Mutating a minibinder against a bacterial DUF4143 domain-containing protein

Target, a bacterial DUF4143 domain-containing protein: MSKETISQYIQLLEKSFVIFRLPPFSRNLRNELSKLRKIYFIDLGIRNALIKNFNPLNLRTDVEAPWENFLIIERMKNNMTGDRYVNSYFWRTHQQQELDYLEEADGRLIAYEFKWRSGTWRPPKAFSAAYPGSSSALIHQENYFEFLELYD

Starting binder: QEKIKFTEYYDEEVGLNVKEGEFTDKNGEKYVLILILYLGKADDKIVKAVKKLLDKYGDNVIIVVIFFSFSEAYKFLKKLDHERVEVLYADGQ

Predicted starting complex, target first:
Amino acid sequence: MSKETISQYIQLLEKSFVIFRLPPFSRNLRNELSKLRKIYFIDLGIRNALIKNFNPLNLRTDVEAPWENFLIIERMKNNMTGDRYVNSYFWRTHQQQELDYLEEADGRLIAYEFKWRSGTWRPPKAFSAAYPGSSSALIHQENYFEFLELYD
Amino acid sequence: QEKIKFTEYYDEEVGLNVKEGEFTDKNGEKYVLILILYLGKADDKIVKAVKKLLDKYGDNVIIVVIFFSFSEAYKFLKKLDHERVEVLYADGQ
């Protein structure tokens, strides 16, 4: 199967389900982890309908995953329609350390974590050690409007 | 520009609900695209099911499996890494 055919079906899949795919952030892309893609649904209604079809008896849904999906989708829309060129990634290790969302622009890395409630958060030590010049932020209900540029 | 039209059905042979679509690449070759949204564990059942689908459709199939946790997606990929199988995950419950 040609690489052009692979690229074609991926684009069709993204358009058909209205999703975004995030690659893993890695300087060494030779393991199975490099093949995984994290997805977010542009329409949360589609995500909720798909989950409901497979778990109809769930009376409570996790608020954290829809919150993360909303924040990332709106951020990526802003980055795509703005004058800003940003590379977007997720980060995971074989030891299951994780960061929800990374942005790379102009040689800078910014790590983001998304929580429904305010609090404290620090990136994993392995990330900070590997990328000591990076910055990080926790995005929550009290500060999300700055992340989404909803002022002005 | 063109979107894939999916038909959803229960495939009794593999024991899964699947979404099936078709597309034609720029060389005129037709492909079947099978989409599976999987909330279960990445055990031998889902691996065997995907292998059966690969055999059923031959070389002109692409199978996309969407898990709702990183750990299950990663476990699945460690058990089955195939050029015609795309593994995706979304955070969820």
């Amino acid at each position: 199967m040609s690489k052009e055919t692979i690229s074609q079906y991926i684009q069709l899949l993204e358009k058909s389900f209205v999703i975004f795919r995030l690659p893993p952030f890695s300087r060494n892309l030779r393991n199975e982890l490099s093949k995984l893609r994290k997805i977010y649904f542009i329409d949360l209604g589609i995500r909720n309908a798909l989950i409901k079809n497979f778990n109809p008896l769930n009376l409570r849904t996790d608020v954290e995953a829809p919150w993360e999906n909303f924040l990332i989708i709106e951020r990526m829309k802003n980055n795509m329609t703005g004058d800003r060129y940003v590379n977007s990634y997720f980060w995971r290790t074989h030891q299951q350390q994780e960061l929800d969302y990374l942005e790379e622009a102009d040689g800078r890395l910014i790590a983001y974590e998304f929580k429904w409630r305010s609090g404290t958060w620090r990136p994993p030590k392995a990330f900070s050690a590997a990328y000591p010049g990076s910055s990080s932020a926790l995005i929550h209900q009290e500060n999300y409007f700055e992340f989404l540029e909803l002022y002005d | 520009q063109e979107k894939i039209k999916f038909t959803e059905y229960y495939d009794e042979e593999v024991g899964l609900n699947v979404k099936e679509g078709e597309f034609t690449d720029k060389n005129g070759e037709k492909y079947v695209l099978i989409l599976i949204l999987y909330l279960g564990k990445a055990d031998d059942k889902i691996v065997k099911a995907v292998k059966k689908l690969l055999d059923k459709y031959g070389d002109n199939v692409i199978i996309v499996v969407i898990f709702f946790s990183f750990s299950e997606a990663y476990k699945f990929l460690k058990k089955l890494d195939h050029e015609r199988v795309e593994v995706l995950y979304a955070d969820g419950q």

Every structure and binding outcome here is a computational prediction, with no measurement behind it.

Step 1. L37F leaves predicted affinity essentially unchanged. The binder's Leu37, on strand 3, lies against target Leu50 and Phe54. The phenyl ring keeps both contacts and reaches target Phe17, but binder Ile66 loses touch with target Ile39. This hydrophobic patch seems to accept the larger side chain without rewarding it, and leucine stays.

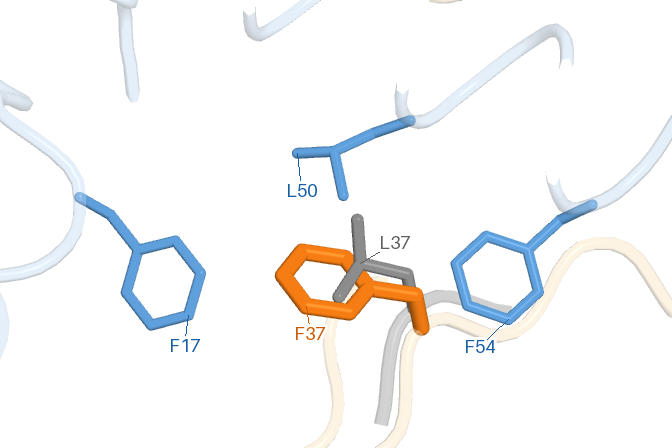
L37F beside target Phe17, Leu50 and Phe54, with the old side chain in gray, the new one in orange and target residues in blue. Each close-up shows one of several predicted models, with close polar atoms joined by dashes; only those that persist from model to model count as bonds in the text.

Step 2. With E8Q+Y31W, the design is more likely to bind, by the model. Glu8, on the binder's first strand, has no consistent partner, whereas Gln8, whose amide can donate a hydrogen bond, makes one to the backbone of target Asn53. On strand 3, Trp31 meets target Met1 and Thr5 as the tyrosine did, but with a broader ring. Either could account for the gain, and both enter the baseline.

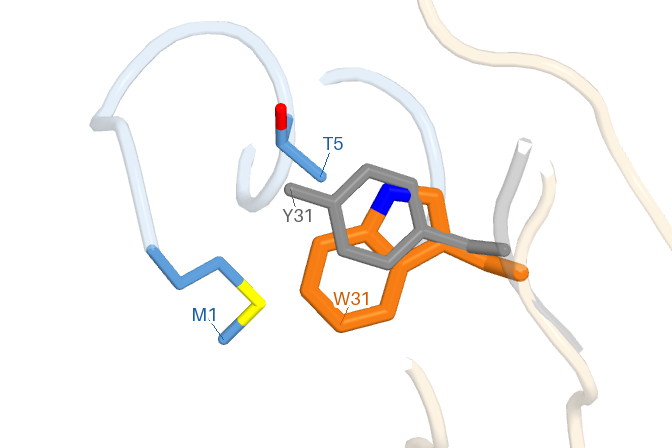
Y31W with target Met1 and Thr5.

Step 3. L35M is computed to be neutral. Leu35, on binder strand 3, touches target Phe17, and the longer, more flexible methionine extends to target Phe54 as well. The extra contact brings no clear benefit, so the baseline keeps leucine.

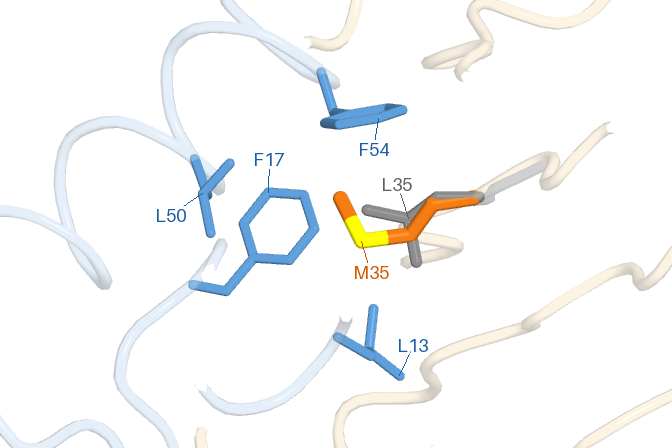
L35M among target Leu13, Phe17, Leu50 and Phe54.

Step 4. Y89F increases predicted affinity. This residue sits on binder strand 5, which pairs with a target strand through backbone hydrogen bonds to Arg37 and Ile39. Both rings preserve that pairing and pack against target Arg37, Lys38 and Phe90, while binder Tyr74 picks up a contact with target Leu36. The tyrosine hydroxyl has no evident partner, so removing it may spare the cost of stripping its water. Phe89 is carried forward.

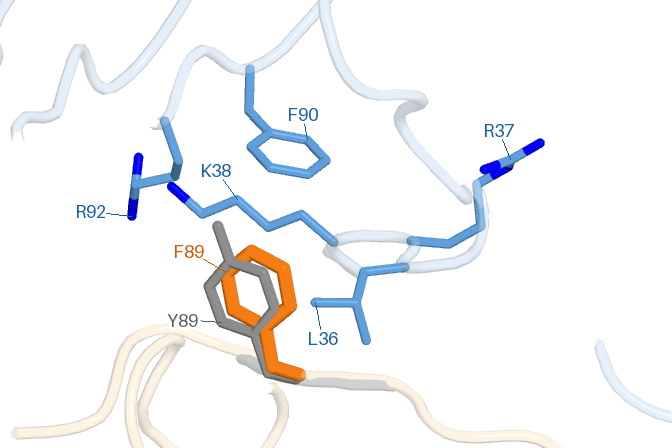
Y89F with target Leu36, Arg37, Lys38, Phe90 and Arg92.

Step 5. G92D makes no real difference to predicted binding. Gly92, in the binder's C-terminal loop, only grazes target Arg47 and Ala65. Aspartate finds no lasting partner, despite the nearby arginine. Binder Asp91 loses its backbone hydrogen bond to Arg47, and binder Tyr74 gains a contact with target His94. The mutation is not kept.

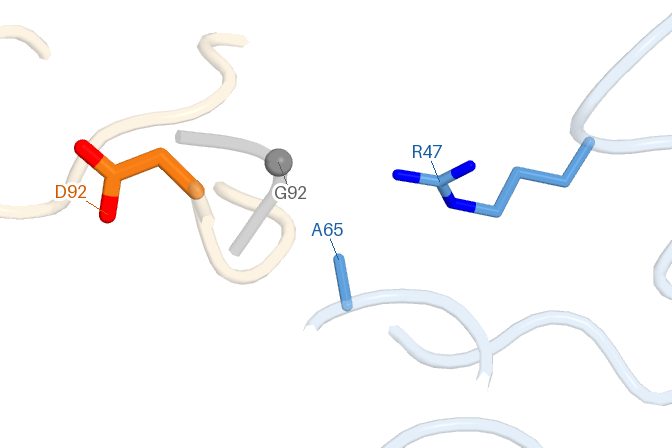
G92D near target Arg47 and Ala65.

Step 6. K26E+F89Y is computed to be unfavorable. Binder loop residue 26 hydrogen-bonds to target Gln8 through its backbone, and the bond survives the charge reversal. Tyr89 keeps the same partners as Phe89, so the contacts offer little explanation. Restoring the hydroxyl undoes step 4 and is the likelier cause, though Glu26 may contribute. Both are dropped.

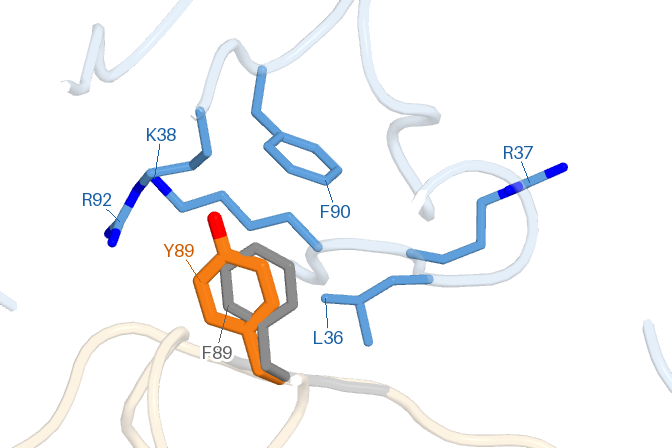
F89Y with target Leu36, Arg37, Lys38, Phe90 and Arg92.

Step 7. L39F makes the binder more likely to bind, by the model. From the loop after strand 3, Leu39 touches only target Asn55 in the baseline. Phe39 adds target Ile51 and Phe54, probably covering hydrophobic surface that leucine leaves open. Binder Gln8 now also rests against Phe54, and backbone hydrogen bonding to target Arg47 passes from binder Asp91 to Gly92 and Gln93. Phe39 joins the baseline.

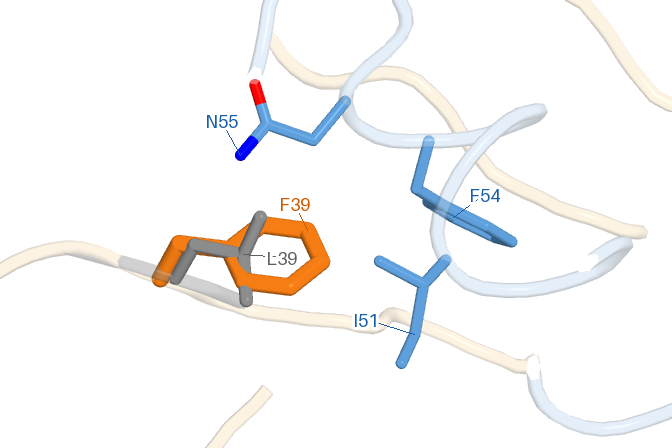
L39F with target Ile51, Phe54 and Asn55.

Step 8. For L88F+G92F, predicted affinity decreases sharply. On strand 5, Phe88 adds target Leu13 and Arg21 to the leucine's partners, Arg37 and Ile39. Phe92 packs against target Arg47 and Ile51 but gives up the glycine's backbone hydrogen bond to Arg47. Elsewhere, binder Gln8 loses target Asn53 and Phe54, and binder Lys19 also loses Phe54. One or both rings may be too bulky to let the rest of the binder seat properly, and neither is retained.

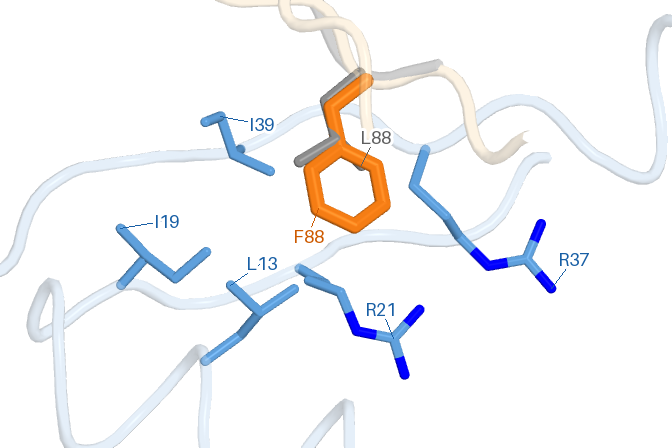
L88F among target Leu13, Ile19, Arg21, Arg37 and Ile39.

Step 9. F70E+F89T is computed to be strongly unfavorable. Phe70, on binder helix 2, packs against target Leu33, Leu36, Phe90 and Arg92. Glutamate trades the hydrophobic partners for salt bridges to target Lys38 and Arg92, and comes close to the like charge of target Glu98. Thr89 preserves the strand pairing but no longer packs against target Arg37 or Phe90. The new salt bridges apparently cannot make up for losing two aromatic rings, although the damage cannot be apportioned. Both phenylalanines stay.

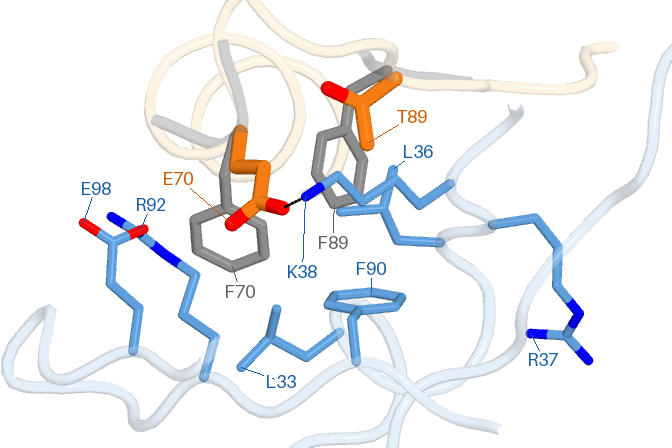
F89T and F70E with target Leu33, Leu36, Arg37, Lys38, Phe90, Arg92 and Glu98.

Step 10. Q93Y lowers predicted affinity. The binder's terminal Gln93 hydrogen-bonds to target Asn55 and Asn58, and through its backbone to target Arg47. Tyrosine exchanges all of this for packing against target Ile51 and Asn58. These polar groups seem better served by an amide than by a ring, and glutamine remains.

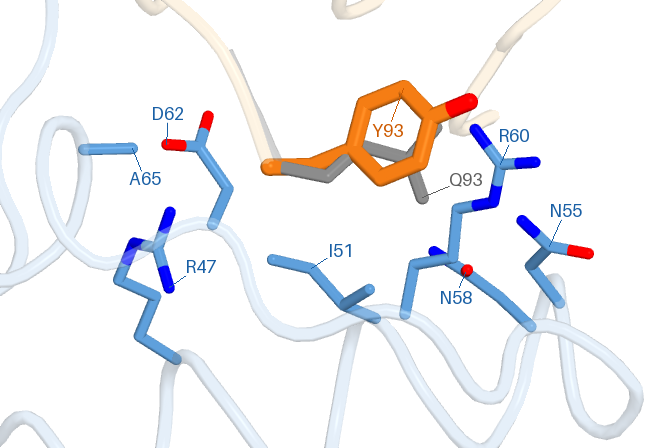
Q93Y with target Arg47, Ile51, Asn55, Asn58, Arg60, Asp62 and Ala65.

Step 11. With I36Y, the design is about as likely to bind as the baseline, by the model. Ile36, on binder strand 3, only brushes target Phe54, while tyrosine settles against it. Binder Gln8 loses its own contact with Phe54 and shifts its hydrogen bond from the backbone of target Asn53 to the side chain, and binder Lys19 gains a bond to Asn53. The exchanges appear to cancel, and Ile36 stays.

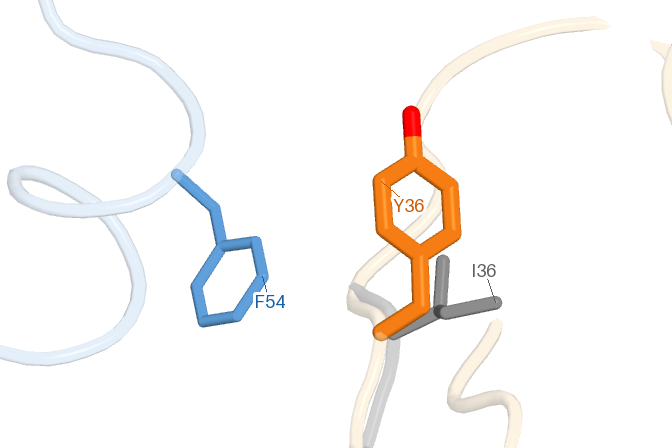
I36Y beside target Phe54.

Step 12. K19W+L88R brings a large decrease in predicted affinity. On binder strand 2, Trp19 touches the same target residues as the lysine: Phe17, Leu50 and Phe54. Arg88 keeps target Ile39 but loses Arg37 and places a positive charge near target Arg21, whose salt bridge with binder Glu86 disappears. The Gln8 bond to target Asn53 and the Leu37 contact with target Phe54 also go. Repulsion at 88 is a plausible cause, but so is crowding by the tryptophan, and both are discarded.

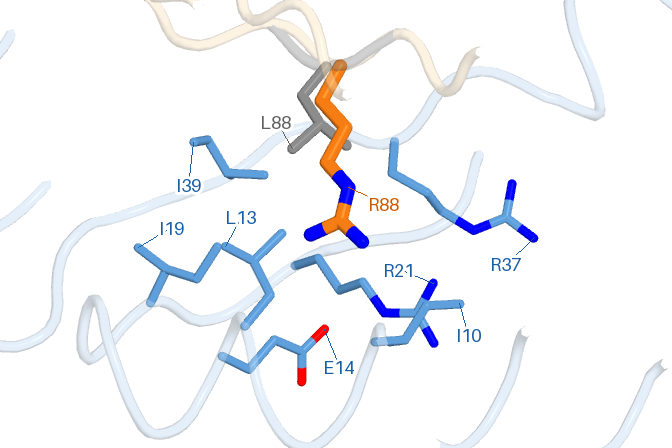
L88R with target Ile10, Leu13, Glu14, Ile19, Arg21, Arg37 and Ile39.

Step 13. K26Q+L37I leaves the binder less likely to bind, by the model. Lys26 is by now only loosely near target Glu4 and Gln8, and glutamine packs against Glu4. Ile37 retains the leucine's partners, target Leu50 and Phe54, yet binder Gln8 loses its bond to target Asn53 and binder Lys19 loses Leu50. Isoleucine branches closer to the backbone and may disturb its neighbors, though Gln26 cannot be excluded. The baseline stands.

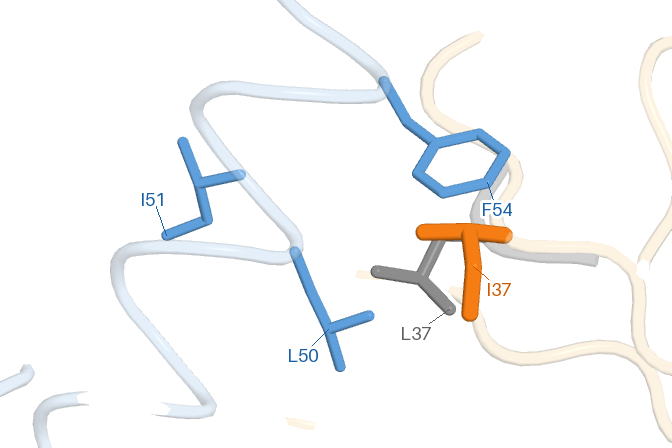
L37I with target Leu50, Ile51 and Phe54.

Step 14. Predicted affinity decreases with L35V+A90I. The shorter Val35 still reaches target Phe17. On strand 5, Ala90 hardly meets target Ile39, whereas isoleucine packs against both Ile39 and Phe41. Just downstream, however, binder Gly92 and Gln93 lose their backbone hydrogen bonds to target Arg47, and Gln93 loses target Asn58. Added bulk at 90 may displace the tail, but neither mutation is tested alone, and neither is kept.

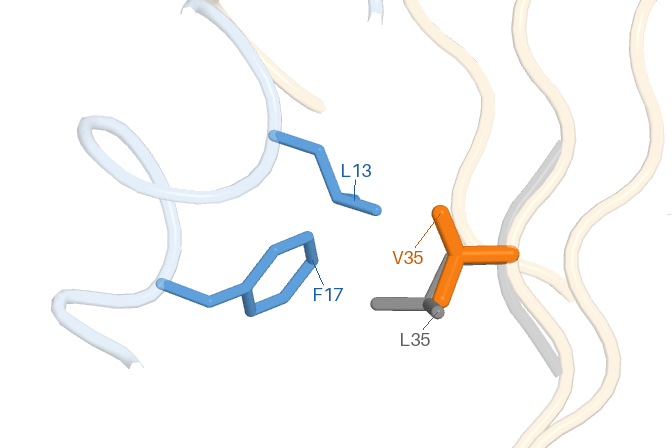
L35V with target Leu13 and Phe17.

Step 15. The pair L37Y+L77F is computed to be highly unfavorable. Tyr37 keeps target Leu50 and Phe54, and on helix 2 Phe77 extends the leucine's contact with target Leu36 to Glu32 and Lys35. Meanwhile binder Asp81 stops packing against Lys35, and binder Gln8 and Lys19 lose target Asn53 and Leu50, respectively. Since phenylalanine is tolerated at 37 in step 1, the added hydroxyl or the bulk at 77 seems more suspect than a ring at 37. Both leucines remain.

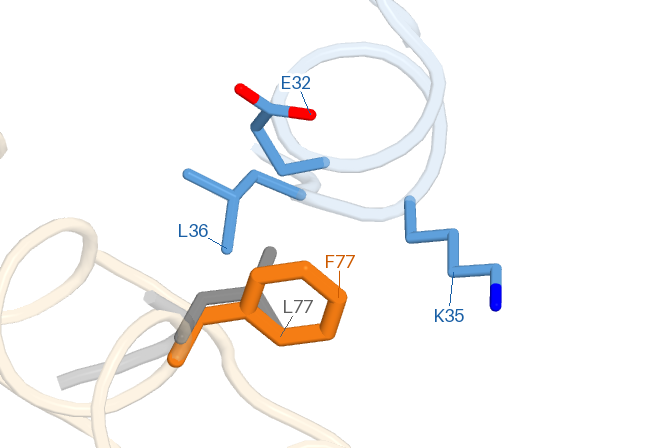
L77F with target Glu32, Lys35 and Leu36.

Step 16. E83R has no appreciable effect on predicted affinity. Whether glutamate or arginine, this binder loop residue only skims target Met1. Its charge probably faces solvent and matters little, and the baseline is unchanged.

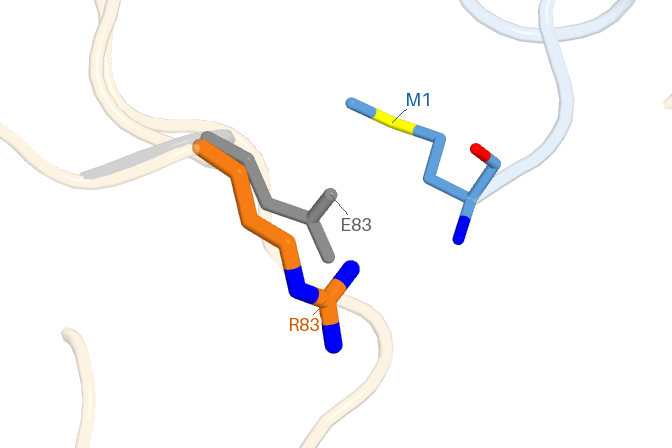
E83R near target Met1.

Step 17. With F6I+L37I, the design is less likely to bind, by the model. Phe6, in a loop near the binder's N-terminus, lies against target Phe17. Isoleucine gives up that aromatic contact and only grazes target Ser16. Ile37 again keeps target Leu50 and Phe54, and again binder Gln8 loses its bond to target Asn53. The echo of step 13 casts suspicion on Ile37, although the missing ring could matter as much. Neither mutation is adopted.

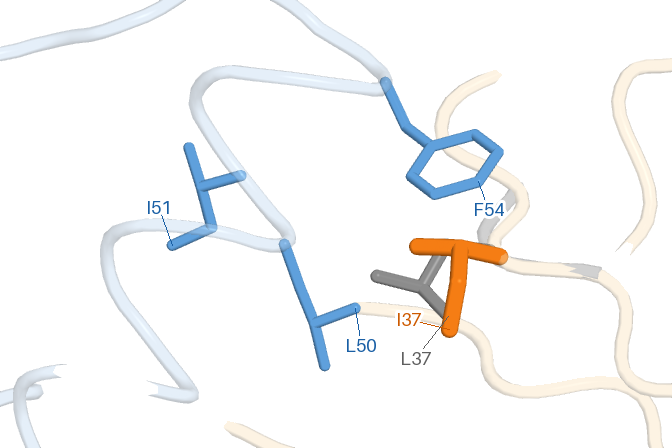
L37I with target Leu50, Ile51 and Phe54.

Step 18. G92S decreases predicted affinity. Serine keeps the backbone hydrogen bond to target Arg47 and adds a bond to target Asp62. Next door, though, binder Asp91 loses its packing against target Lys38 and its salt bridge to target Arg92, while also moving away from the like-charged target Asp100. Glycine may allow a tail conformation that suits this baseline, although aspartate is neutral in the earlier setting of step 5. Gly92 stays.

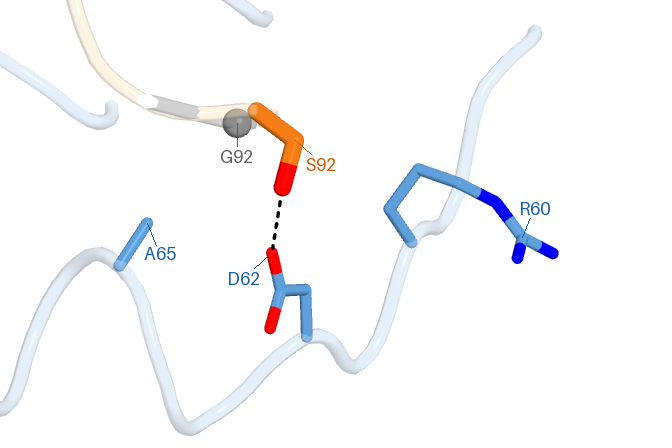
G92S with target Arg60, Asp62 and Ala65.

The best design is the baseline reached at step 7, carrying E8Q+Y31W+L39F+Y89F. It is far more likely to bind than the starting design, by the model, and its interface is predicted with confidence.

Final binder: QEKIKFTQYYDEEVGLNVKEGEFTDKNGEKWVLILILYFGKADDKIVKAVKKLLDKYGDNVIIVVIFFSFSEAYKFLKKLDHERVEVLFADGQ

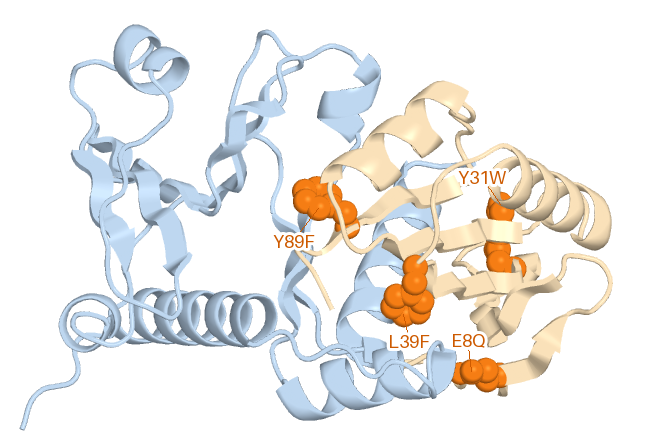
The final complex, with the target in pale blue, the binder in pale orange and side chains that differ from the start as orange spheres.

Against this target, the predictions favor a binder whose strand 5 pairs with target Arg37 and Ile39, flanked by well-fitted hydrophobic side chains. The clearest preferences are phenylalanine over tyrosine at 89, against target Lys38 and Phe90, and phenylalanine over leucine at 39, against target Ile51 and Phe54. Gln8 and Trp31 are favored as a pair, supplying a hydrogen bond to target Asn53 and a broad ring over target Met1 and Thr5. The modelled interface also rests on binder Phe70 against target Leu33 and Leu36, on Phe6, Leu35 and Leu37 along the patch formed by target Phe17, Leu50 and Phe54, and on a polar tail: Asp91 for target Lys38 and Arg92, then Gly92 and Gln93 for target Arg47, Asn55 and Asn58.

The predictions argue against serine at 92 and tyrosine at 93. With less certainty, because the evidence comes from paired mutations, they also disfavor bulk or positive charge at 88, larger residues at 77 and 90, isoleucine at 37, and removing the rings at 6, 70 and 89. An added contact is not enough in itself: the favored mutations leave the surrounding hydrogen bonds and packing largely intact.